Designing a nanobody against a bacterial toxin

A proline flanked by phenylalanines sits in a loop of the target, the toxin component of a bacterial toxin-antitoxin system. The binder modelled against this site is a nanobody of 121 residues. All structures here are computed, and every effect on binding is a judgment drawn from a predicted interface, with nothing measured.

Target sequence: MKKPSYDLEEIKELLQGKDTRFVTRSSRQDAVKLGYAADDEMVNRILNITSKEFYKTMPAEKFPFFQDVYYTYDGTKKIYIKIQKSLTGKGVIISFKETV

Starting nanobody: QVQLVESGGGSVQAGGSLRLSCAASGYTSSILSVAWFRQAPGKGDERVAVINLRNGVTNYADSVKGRFTISQDNAKNTVYLQMNSLKPEDTALYYCASLSSVPGGKLKINWGQGTQVTVSS

The predicted pose of the binder on its target:
């Protein structure tokens, strides 16, 4: 199956609000290495991805959650983006890091 | 509300097989995924298998890959765990959990009570 677990447009809407999103410490740290100094910069990049960039859905470690992985580019840098929805209904950026 | 009831546990000799059932009732159309967990005495919980009911994607713990199979029967609102080639190390309380959508855009985890599996050598 190559369908995402979450509706991408719903996730994008959630990520636009500071009260409706959560950015993990590790995703923020990795994003800074890529030159994304603020959470809004990460979000703006994610707002530009499409369903064509969907790579896979994968399970979270300890719960019956699934997480959606997208690959996108910022210039020549390939970015691994992993997102999910939280129990409280927030959009969550789990990973935002350079990949090969 | 979603309620989960496990069944199919019991005692079996090593090398044997059992099939566990996780029967869902209530607002079953809200269920997005189901996982099987196990808790052995003196050990933490382990997620042994998970299935995404929306797209059929499954995943297994390394300890059970090739021996356990998770599957769904949408007509019966039931998720199964087929356990083959059972080992004494598989002895545990097995329980299922669901992730469900609820009003307000939120998600909820529902837990079953569990069914005991005992594998004797």
């Amino acid at each position: 199956m190559k369908k995402p677990s979450y509706d991408l447009e719903e996730i994008k809407e959630l990520l636009q609000g500071k009260d409706t999103r959560f950015v993990t410490r590790s995703s923020r740290q990795d994003a800074v290495k890529l030159g994304y100094a603020a959470d809004d910069e990460m979000v703006n990049r994610i707002l530009n991805i499409t369903s064509k960039e969907f790579y896979k859905t994968m399970p979270a470690e300890k719960f019956p959650f699934f997480q959606d992985v997208y690959y996108t580019y910022d210039g020549t840098k390939k970015i691994y983006i992993k997102i999910q929805k939280s129990l409280t209904g927030k959009g969550v950026i789990i990973s935002f890091k350079e990949t090969v | 509300q979603v309620q989960l009831v496990e069944s199919g546990g019991g005692s079996v000799q090593a090398g044997g097989s059992l099939r566990l059932s996780c029967a869902a009732s209530g607002y079953t159309s809200s269920i997005l995924s189901v996982a099987w967990f196990r808790q052995a005495p003196g050990k933490g919980d382990e997620r042994v298998a998970v299935i995404n009911l929306r797209n059929g994607v499954t995943n297994y713990a390394d300890s059970v890959k090739g021996r356990f199979t998770i599957s769904q029967d949408n007509a019966k609102n039931t998720v199964y765990l087929q356990m083959n080639s059972l080992k004494p190390e598989d002895t545990a309380l097995y329980y299922c959990a669901s992730l469900s959508s609820v009003p307000g855009g939120k998600l909820k985890i529902n837990w079953g009570q569990g069914t005991q599996v005992t594998v004797s050598s």

Residues are numbered sequentially along each chain, without an antibody numbering scheme, so the target's proline is Pro64. CDR1, CDR2 and CDR3 are the nanobody's variable loops. Each step mutates the incumbent, the best design so far.

1. In the binder, Ser33 of CDR1 lies against target Pro64 and Phe66 and hydrogen-bonds to the Pro64 backbone, while Arg54 of CDR2 grazes target Ser5. Suppose p.Ser33Val and p.Arg54Tyr are introduced: what happens to binding? It likely improves, and this design becomes the incumbent. Val33 gives up the hydrogen bond but keeps the packing, and Tyr54 rests on target Lys3. Binder Asn55 gains a hydrogen bond to target Ser5. Valine may suit the nonpolar rings better than serine does, but either mutation could account for the gain.

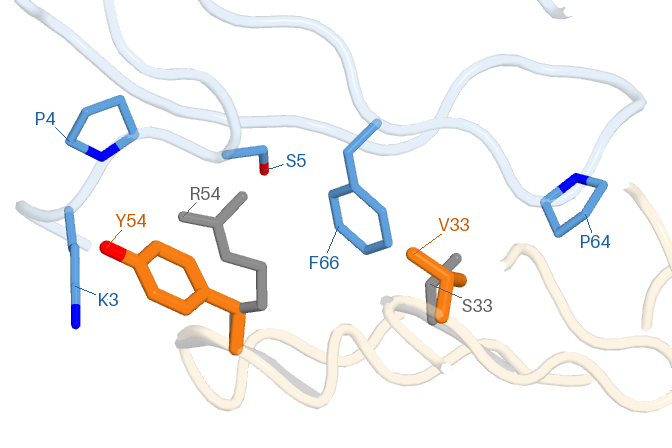
Mutations p.Ser33Val and p.Arg54Tyr, with old side chains in gray, new ones in orange, and target Lys3, Pro4, Ser5, Pro64 and Phe66 in blue. Throughout, dashed lines are the polar contacts of just the one model drawn; the text goes by what most predictions agree on, which may be fewer bonds.

2. Binder Ala35, in CDR1, only brushes target Pro64. Which direction does affinity move with p.Ala35Val? It is predicted to stay about where it is, so the incumbent stands. Val35 now packs against the proline, and binder Phe37 and Trp111 reach target Phe63. However, binder Arg47 loses its hydrogen bond to the Phe63 backbone, and binder Leu107 leaves target Phe65. The gains and losses may cancel.

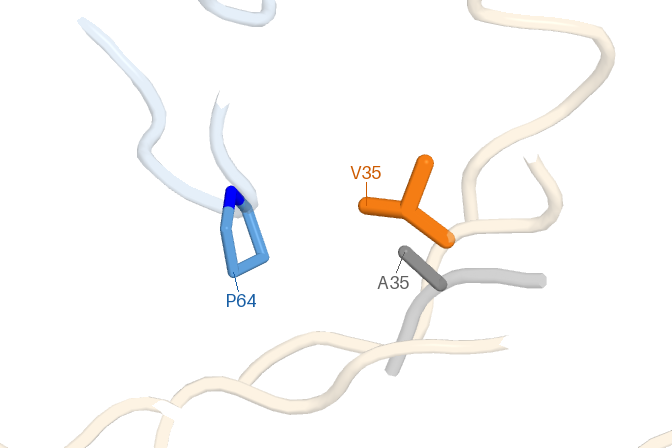
Mutation p.Ala35Val beside target Pro64.

3. Binder Val57, in CDR2, touches target Thr57 and Phe66, and binder Ile109, in CDR3, touches target Pro64 and Leu87. How do p.Val57Ser and p.Ile109Phe change engagement with the target? They weaken predicted engagement greatly and are dropped. The variant cannot be placed reliably on the target, so its contacts are unknown. Serine may supply too little nonpolar surface, or phenylalanine may be too bulky for its space.

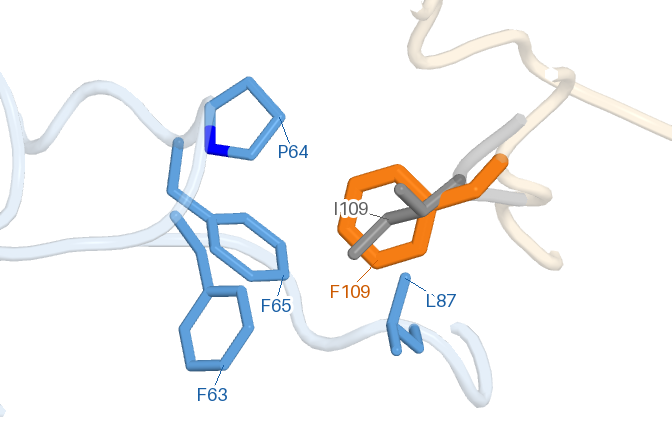
Mutation p.Ile109Phe among target Phe63, Pro64, Phe65 and Leu87.

4. Binder Thr58, in CDR2, makes no lasting contact with the target. If p.Thr58Ile is introduced, what happens to binding? It is predicted to improve, and the mutation is carried forward. Ile58 has no consistent target contact either. Elsewhere, binder Phe37 gains target Lys62 and Phe63, and binder Ala97 gains target Pro64, while the contacts lost in step 2 are lost here too. The effect seems indirect, and the contacts do not establish its cause.

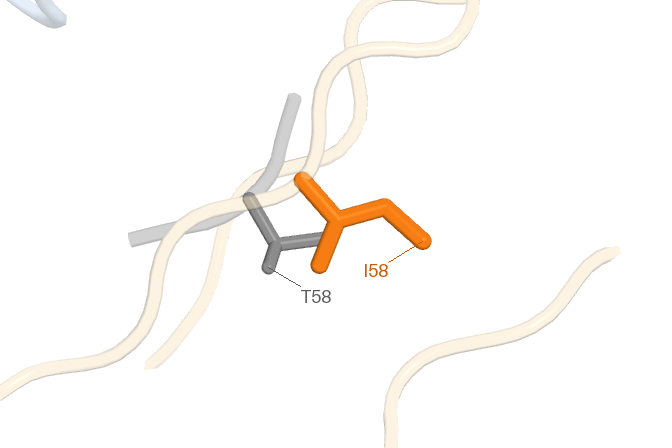
Mutation p.Thr58Ile, with no target residue near enough to be drawn.

5. Binder Ala35 still only skims target Pro64, while Ala97 of CDR3 packs against it. Which way does affinity move with p.Ala35Val and p.Ala97Gly? Upward, by prediction, and both mutations join the incumbent. Val35 and binder Trp111 now meet the proline, Gly97 has no regular target contact, and binder Phe37 and Trp111 leave target Phe63. Removing the alanine's methyl group may make room for the valine, which changes little alone in step 2. That remains an inference, since Ile58 is also present now and Gly97 is not tested separately.

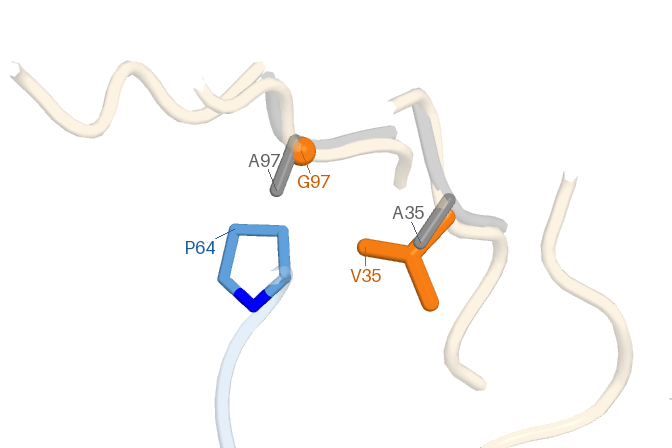
Mutations p.Ala35Val and p.Ala97Gly with target Pro64.

6. In the binder's CDR2, Val50 sits against target Pro59 and Phe66, and Tyr54 against target Lys3 and Ser5. How do p.Val50Leu and p.Tyr54Leu alter engagement? Modelled engagement becomes far weaker, and the incumbent stays. No trustworthy bound arrangement emerges. The longer leucine may crowd position 50, or position 54 may miss the flat ring that can lie along a lysine side chain.

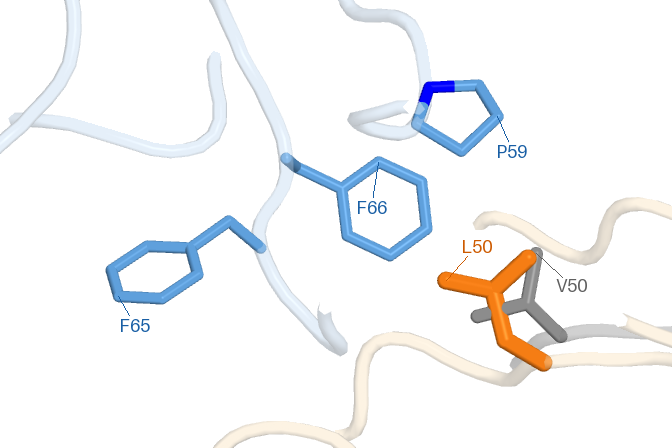
Mutation p.Val50Leu near target Pro59, Phe65 and Phe66.

7. Binder Val33 contacts target Pro64 and Phe66, and Leu99 of CDR3 contacts target Pro64 and Phe65. Suppose the binder receives p.Val33Leu and p.Leu99Val: what becomes of its binding? It probably weakens a great deal, and neither mutation is kept. The model finds no dependable placement. Because the pair merely swaps a valine and a leucine, overall composition is unchanged, which suggests that the position of the bulk around the proline matters.

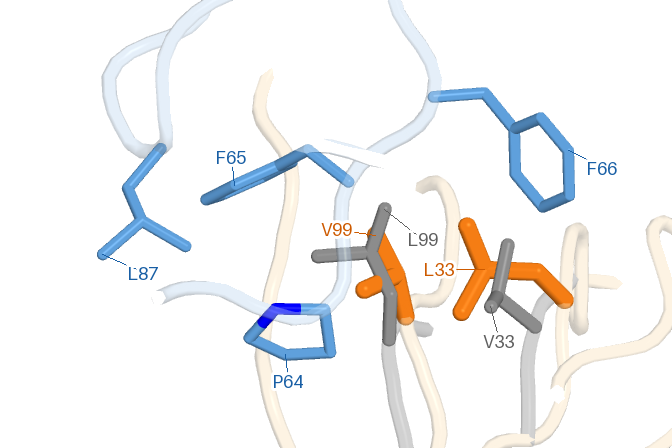
Mutations p.Val33Leu and p.Leu99Val with target Pro64, Phe65, Phe66 and Leu87.

8. Binder Gly56, in CDR2, hydrogen-bonds through its backbone to target Lys2, and binder Ile109 now nestles among target Phe63, Pro64, Phe65 and Leu87. Which direction does affinity take with p.Gly56Ser and p.Ile109Thr? Steeply downward in the prediction, so the incumbent remains. Ser56 has no stable hold on the target, and Thr109 retains only Pro64. A smaller, more polar threonine probably covers this greasy patch poorly, though the lost hydrogen bond may also contribute.

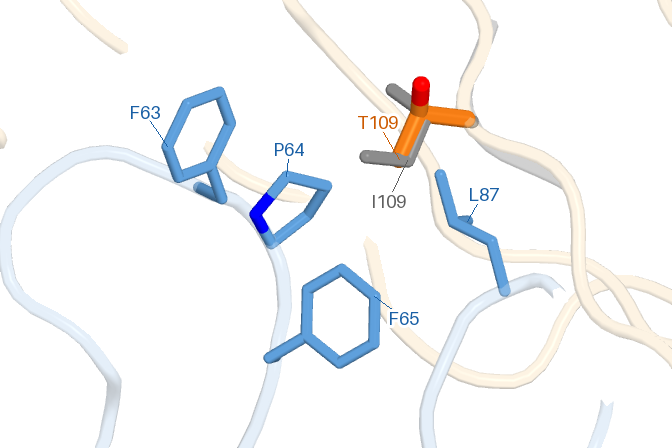
Mutation p.Ile109Thr among target Phe63, Pro64, Phe65 and Leu87.

9. In the binder's CDR3, the Gly105 backbone hydrogen-bonds to target Lys85, and Lys106 leans on target Thr88. How do p.Gly105Ser and p.Lys106Ser change engagement? They are expected to weaken it sharply and are discarded. Both serines keep the earlier contacts, which therefore do not explain the result. Glycine may allow a backbone shape that serine disfavors, or the lysine's length or charge may matter.

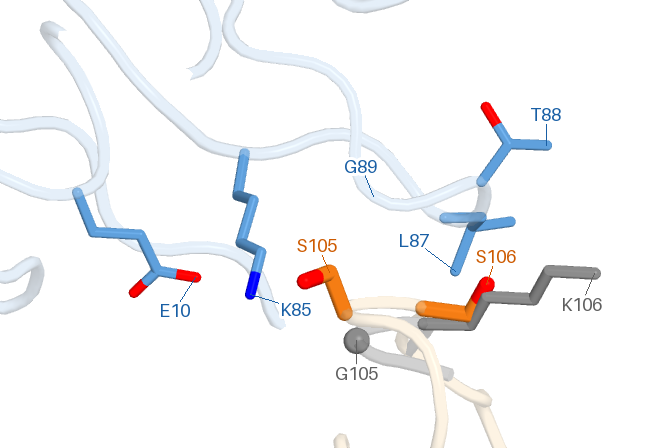
Mutations p.Gly105Ser and p.Lys106Ser with target Glu10, Lys85, Leu87 and Thr88.

10. Binder Asn55, in CDR2, rests on target Lys3 and hydrogen-bonds to its backbone and to target Ser5. If p.Asn55Glu is introduced, what happens to binding? It likely becomes much weaker, so Asn55 stays. The variant has no convincing position on the target. Glutamate is longer and negatively charged, and its side chain cannot donate a hydrogen bond as asparagine's amide does, so it plausibly disrupts this polar network.

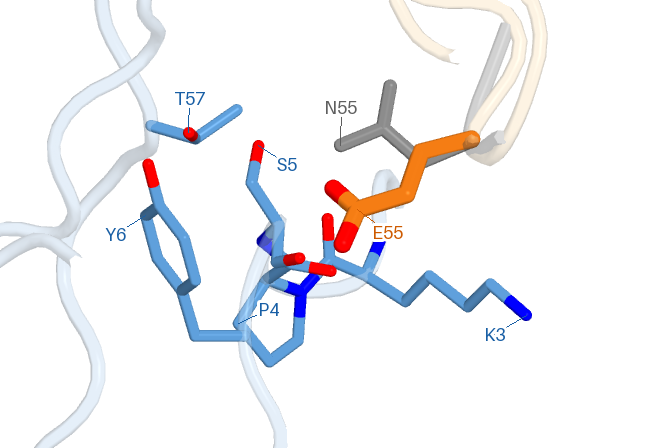
Mutation p.Asn55Glu laid onto the earlier design's pose, near target Lys3, Pro4, Ser5 and Tyr6.

11. Binder Leu107, in CDR3, lies against target Lys85 and Leu87 and forms a backbone-to-backbone hydrogen bond with the latter. Binder Ile109 touches target Phe63 through Phe65 and Leu87. Where does affinity go with p.Leu107Pro and p.Ile109Leu? Far downward, as computed, and the incumbent holds. The bound geometry is left uncertain. Proline lacks a backbone NH and restricts the chain, which could break the backbone pairing, while leucine's different branching could fit poorly at 109.

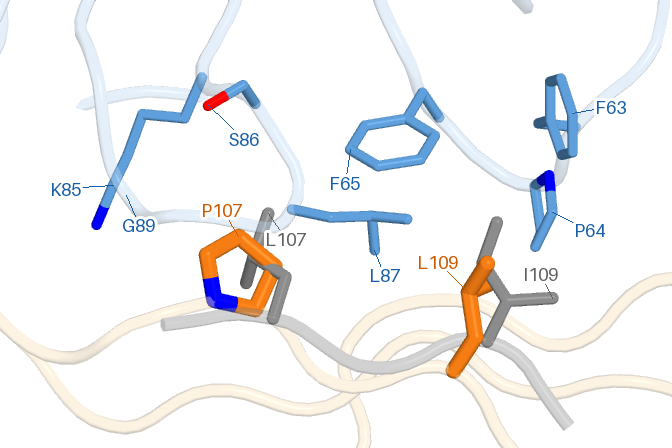
Mutations p.Leu107Pro and p.Ile109Leu with target Phe63, Pro64, Phe65, Lys85 and Leu87.

12. Binder Asn52, in CDR2, hydrogen-bonds to target Ser5 and touches target Phe66, while binder Leu107 holds target Lys85 and Leu87. What do p.Asn52Phe and p.Leu107Phe do to engagement? They weaken it severely in the model and are not retained. No reliable complex is obtained. Phenylalanine cannot replace the asparagine's side-chain hydrogen bond, and either new ring may be too large.

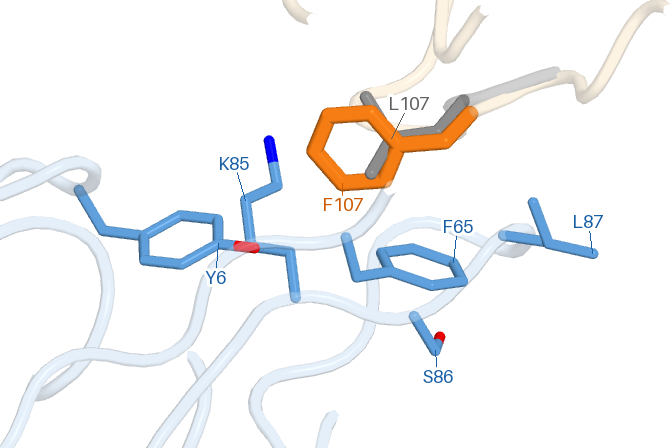
Mutation p.Leu107Phe superimposed on the earlier design's pose, with target Tyr6, Phe65, Lys85 and Leu87.

13. Binder Asn52 bridges target Ser5 and Phe66, and binder Val57 now meets target Lys2, Thr57 and Phe66. Suppose p.Asn52Thr and p.Val57Trp are made: what happens to binding? It probably weakens greatly, leaving the incumbent in place. The placement is too uncertain to show new contacts. Threonine may fall short of the serine, or tryptophan may overfill the valine's space.

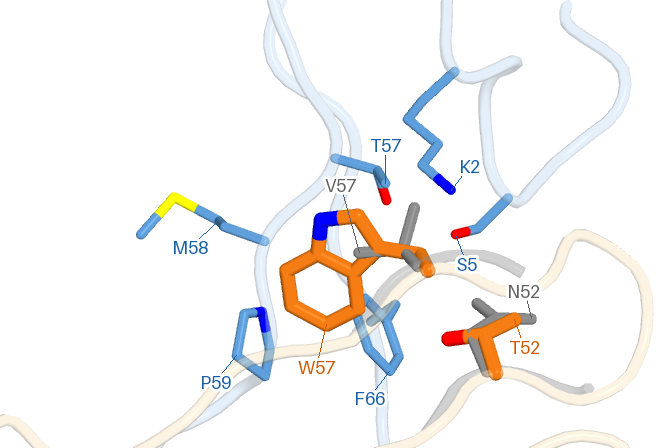
Mutations p.Asn52Thr and p.Val57Trp laid onto the earlier design's pose, with target Lys2, Ser5, Thr57 and Phe66.

14. Binder Val35 presses on target Pro64, and binder Asn52 still contacts target Ser5 and Phe66. Which direction does affinity move with p.Val35Glu and p.Asn52Thr? Predicted affinity falls a long way, and both are dropped. Again the model cannot settle on a complex. Burying a charge beside the proline is likely costly, but Thr52 is shared with step 13 and could contribute to both results.

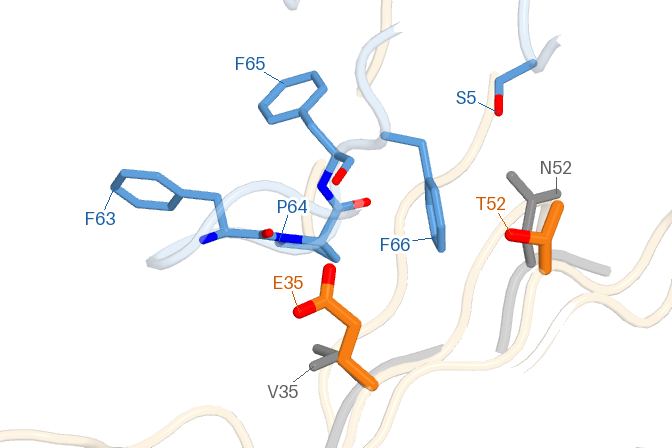
Mutations p.Val35Glu and p.Asn52Thr overlaid on the earlier design's pose, with target Ser5 and Phe63 through Phe66.

15. Binder Asn59, in CDR2, sits on target Pro59, and Ser98 of CDR3 scarcely reaches target Pro64. How do p.Asn59Met and p.Ser98Ile change engagement? They leave predicted engagement about the same, and the incumbent stands. Met59 keeps the Pro59 contact, and Ile98 remains marginal. Binder Phe37 gains target Glu61, and binder Trp111 regains target Phe63. The larger side chains apparently find little additional target surface to cover.

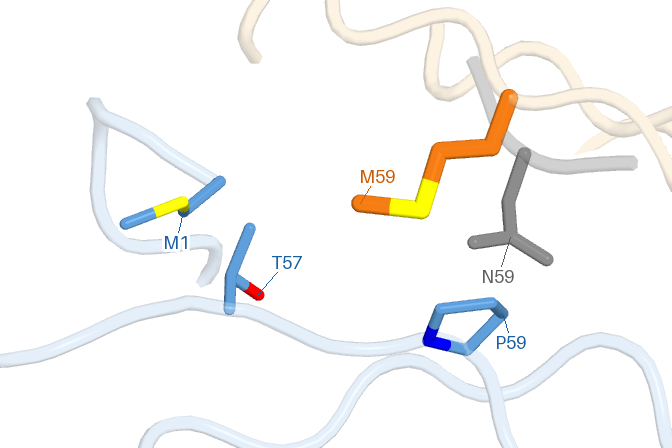
Mutation p.Asn59Met near target Met1, Thr57 and Pro59.

16. Binder Val57 lies among target Lys2, Thr57 and Phe66. If p.Val57Thr is introduced, what happens to binding? Probably little change at all, and the incumbent keeps its valine. The new threonine touches the same target residues. It has nearly the size and branched shape of valine, so this position seems to tolerate a hydroxyl group when the shape is preserved.

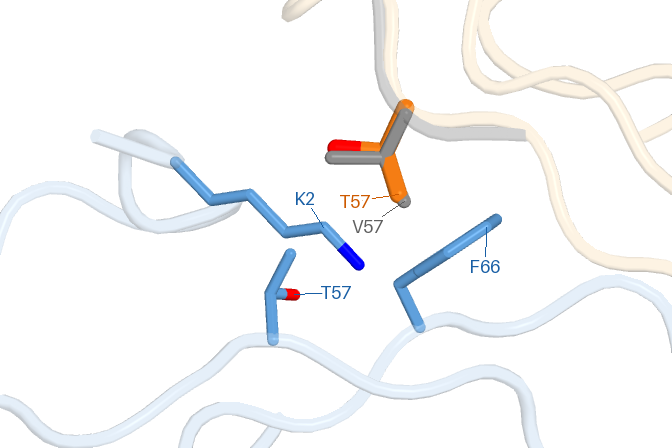
Binder mutation p.Val57Thr with target Lys2, Thr57 and Phe66.

17. Binder Val57 again starts against target Lys2, Thr57 and Phe66. Which way does affinity move with p.Val57Phe? Downward, by prediction, so the mutation is set aside. Phe57 keeps those contacts and adds target Pro59, but binder Asn59 loses its own contact with that proline. The ring may displace its neighbor, which would fit a position suited to a compact side chain.

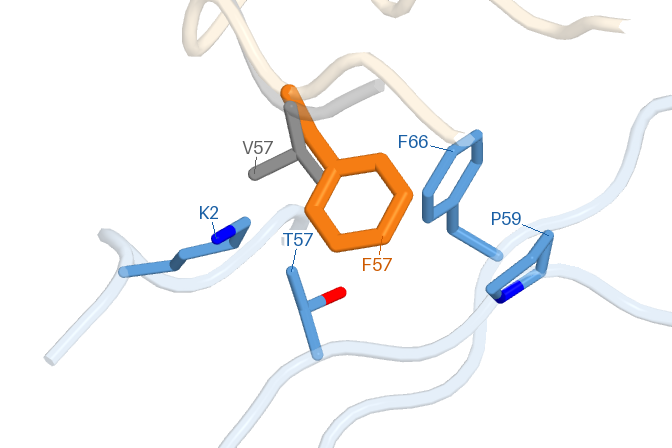
Mutation p.Val57Phe with target Lys2, Thr57, Pro59 and Phe66.

The best design overall is the incumbent from step 5, carrying p.Ser33Val, p.Ala35Val, p.Arg54Tyr, p.Thr58Ile and p.Ala97Gly. Its predicted binding is far better than that of the starting design, and its interface is modelled with confidence.

Final nanobody: QVQLVESGGGSVQAGGSLRLSCAASGYTSSILVVVWFRQAPGKGDERVAVINLYNGVINYADSVKGRFTISQDNAKNTVYLQMNSLKPEDTALYYCGSLSSVPGGKLKINWGQGTQVTVSS

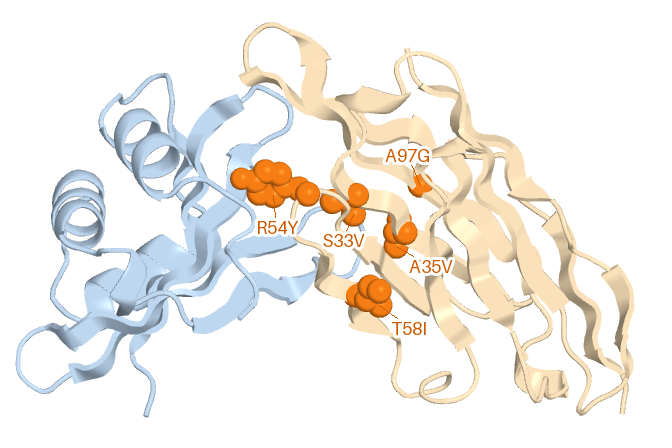
The whole final complex, with the target in pale blue, the binder in pale orange and the side chains that differ from the start as orange spheres.

For this target, the predictions favor a closely fitted nonpolar surface around Pro64 and its neighbors Phe63, Phe65 and Phe66. The binder supplies it with Val33, Val35, Val50, Leu99, Ile109 and Trp111. Val35 is favored in company with Gly97, and Ile58 helps without a direct contact.

On one flank, the favored design meets target Lys3 and Ser5 with the amides of Asn52 and Asn55 and the ring of Tyr54, although only Asn55 is tested alone. Binder position 57 suits a small branched residue, either valine or threonine. On the other flank, the predictions favor keeping binder Gly105, Lys106 and Leu107 against target Lys85, Leu87 and Thr88.

The clearest things to avoid in the binder are glutamate at 55 and phenylalanine at 57. Paired mutations, where the cause is less certain, also argue against a charge at 35, proline at 107 and replacing Asn52 or Ile109. Even paired exchanges among similar nonpolar residues can fare badly, so the predictions favor matching the size and branching of each side chain to its place on the target.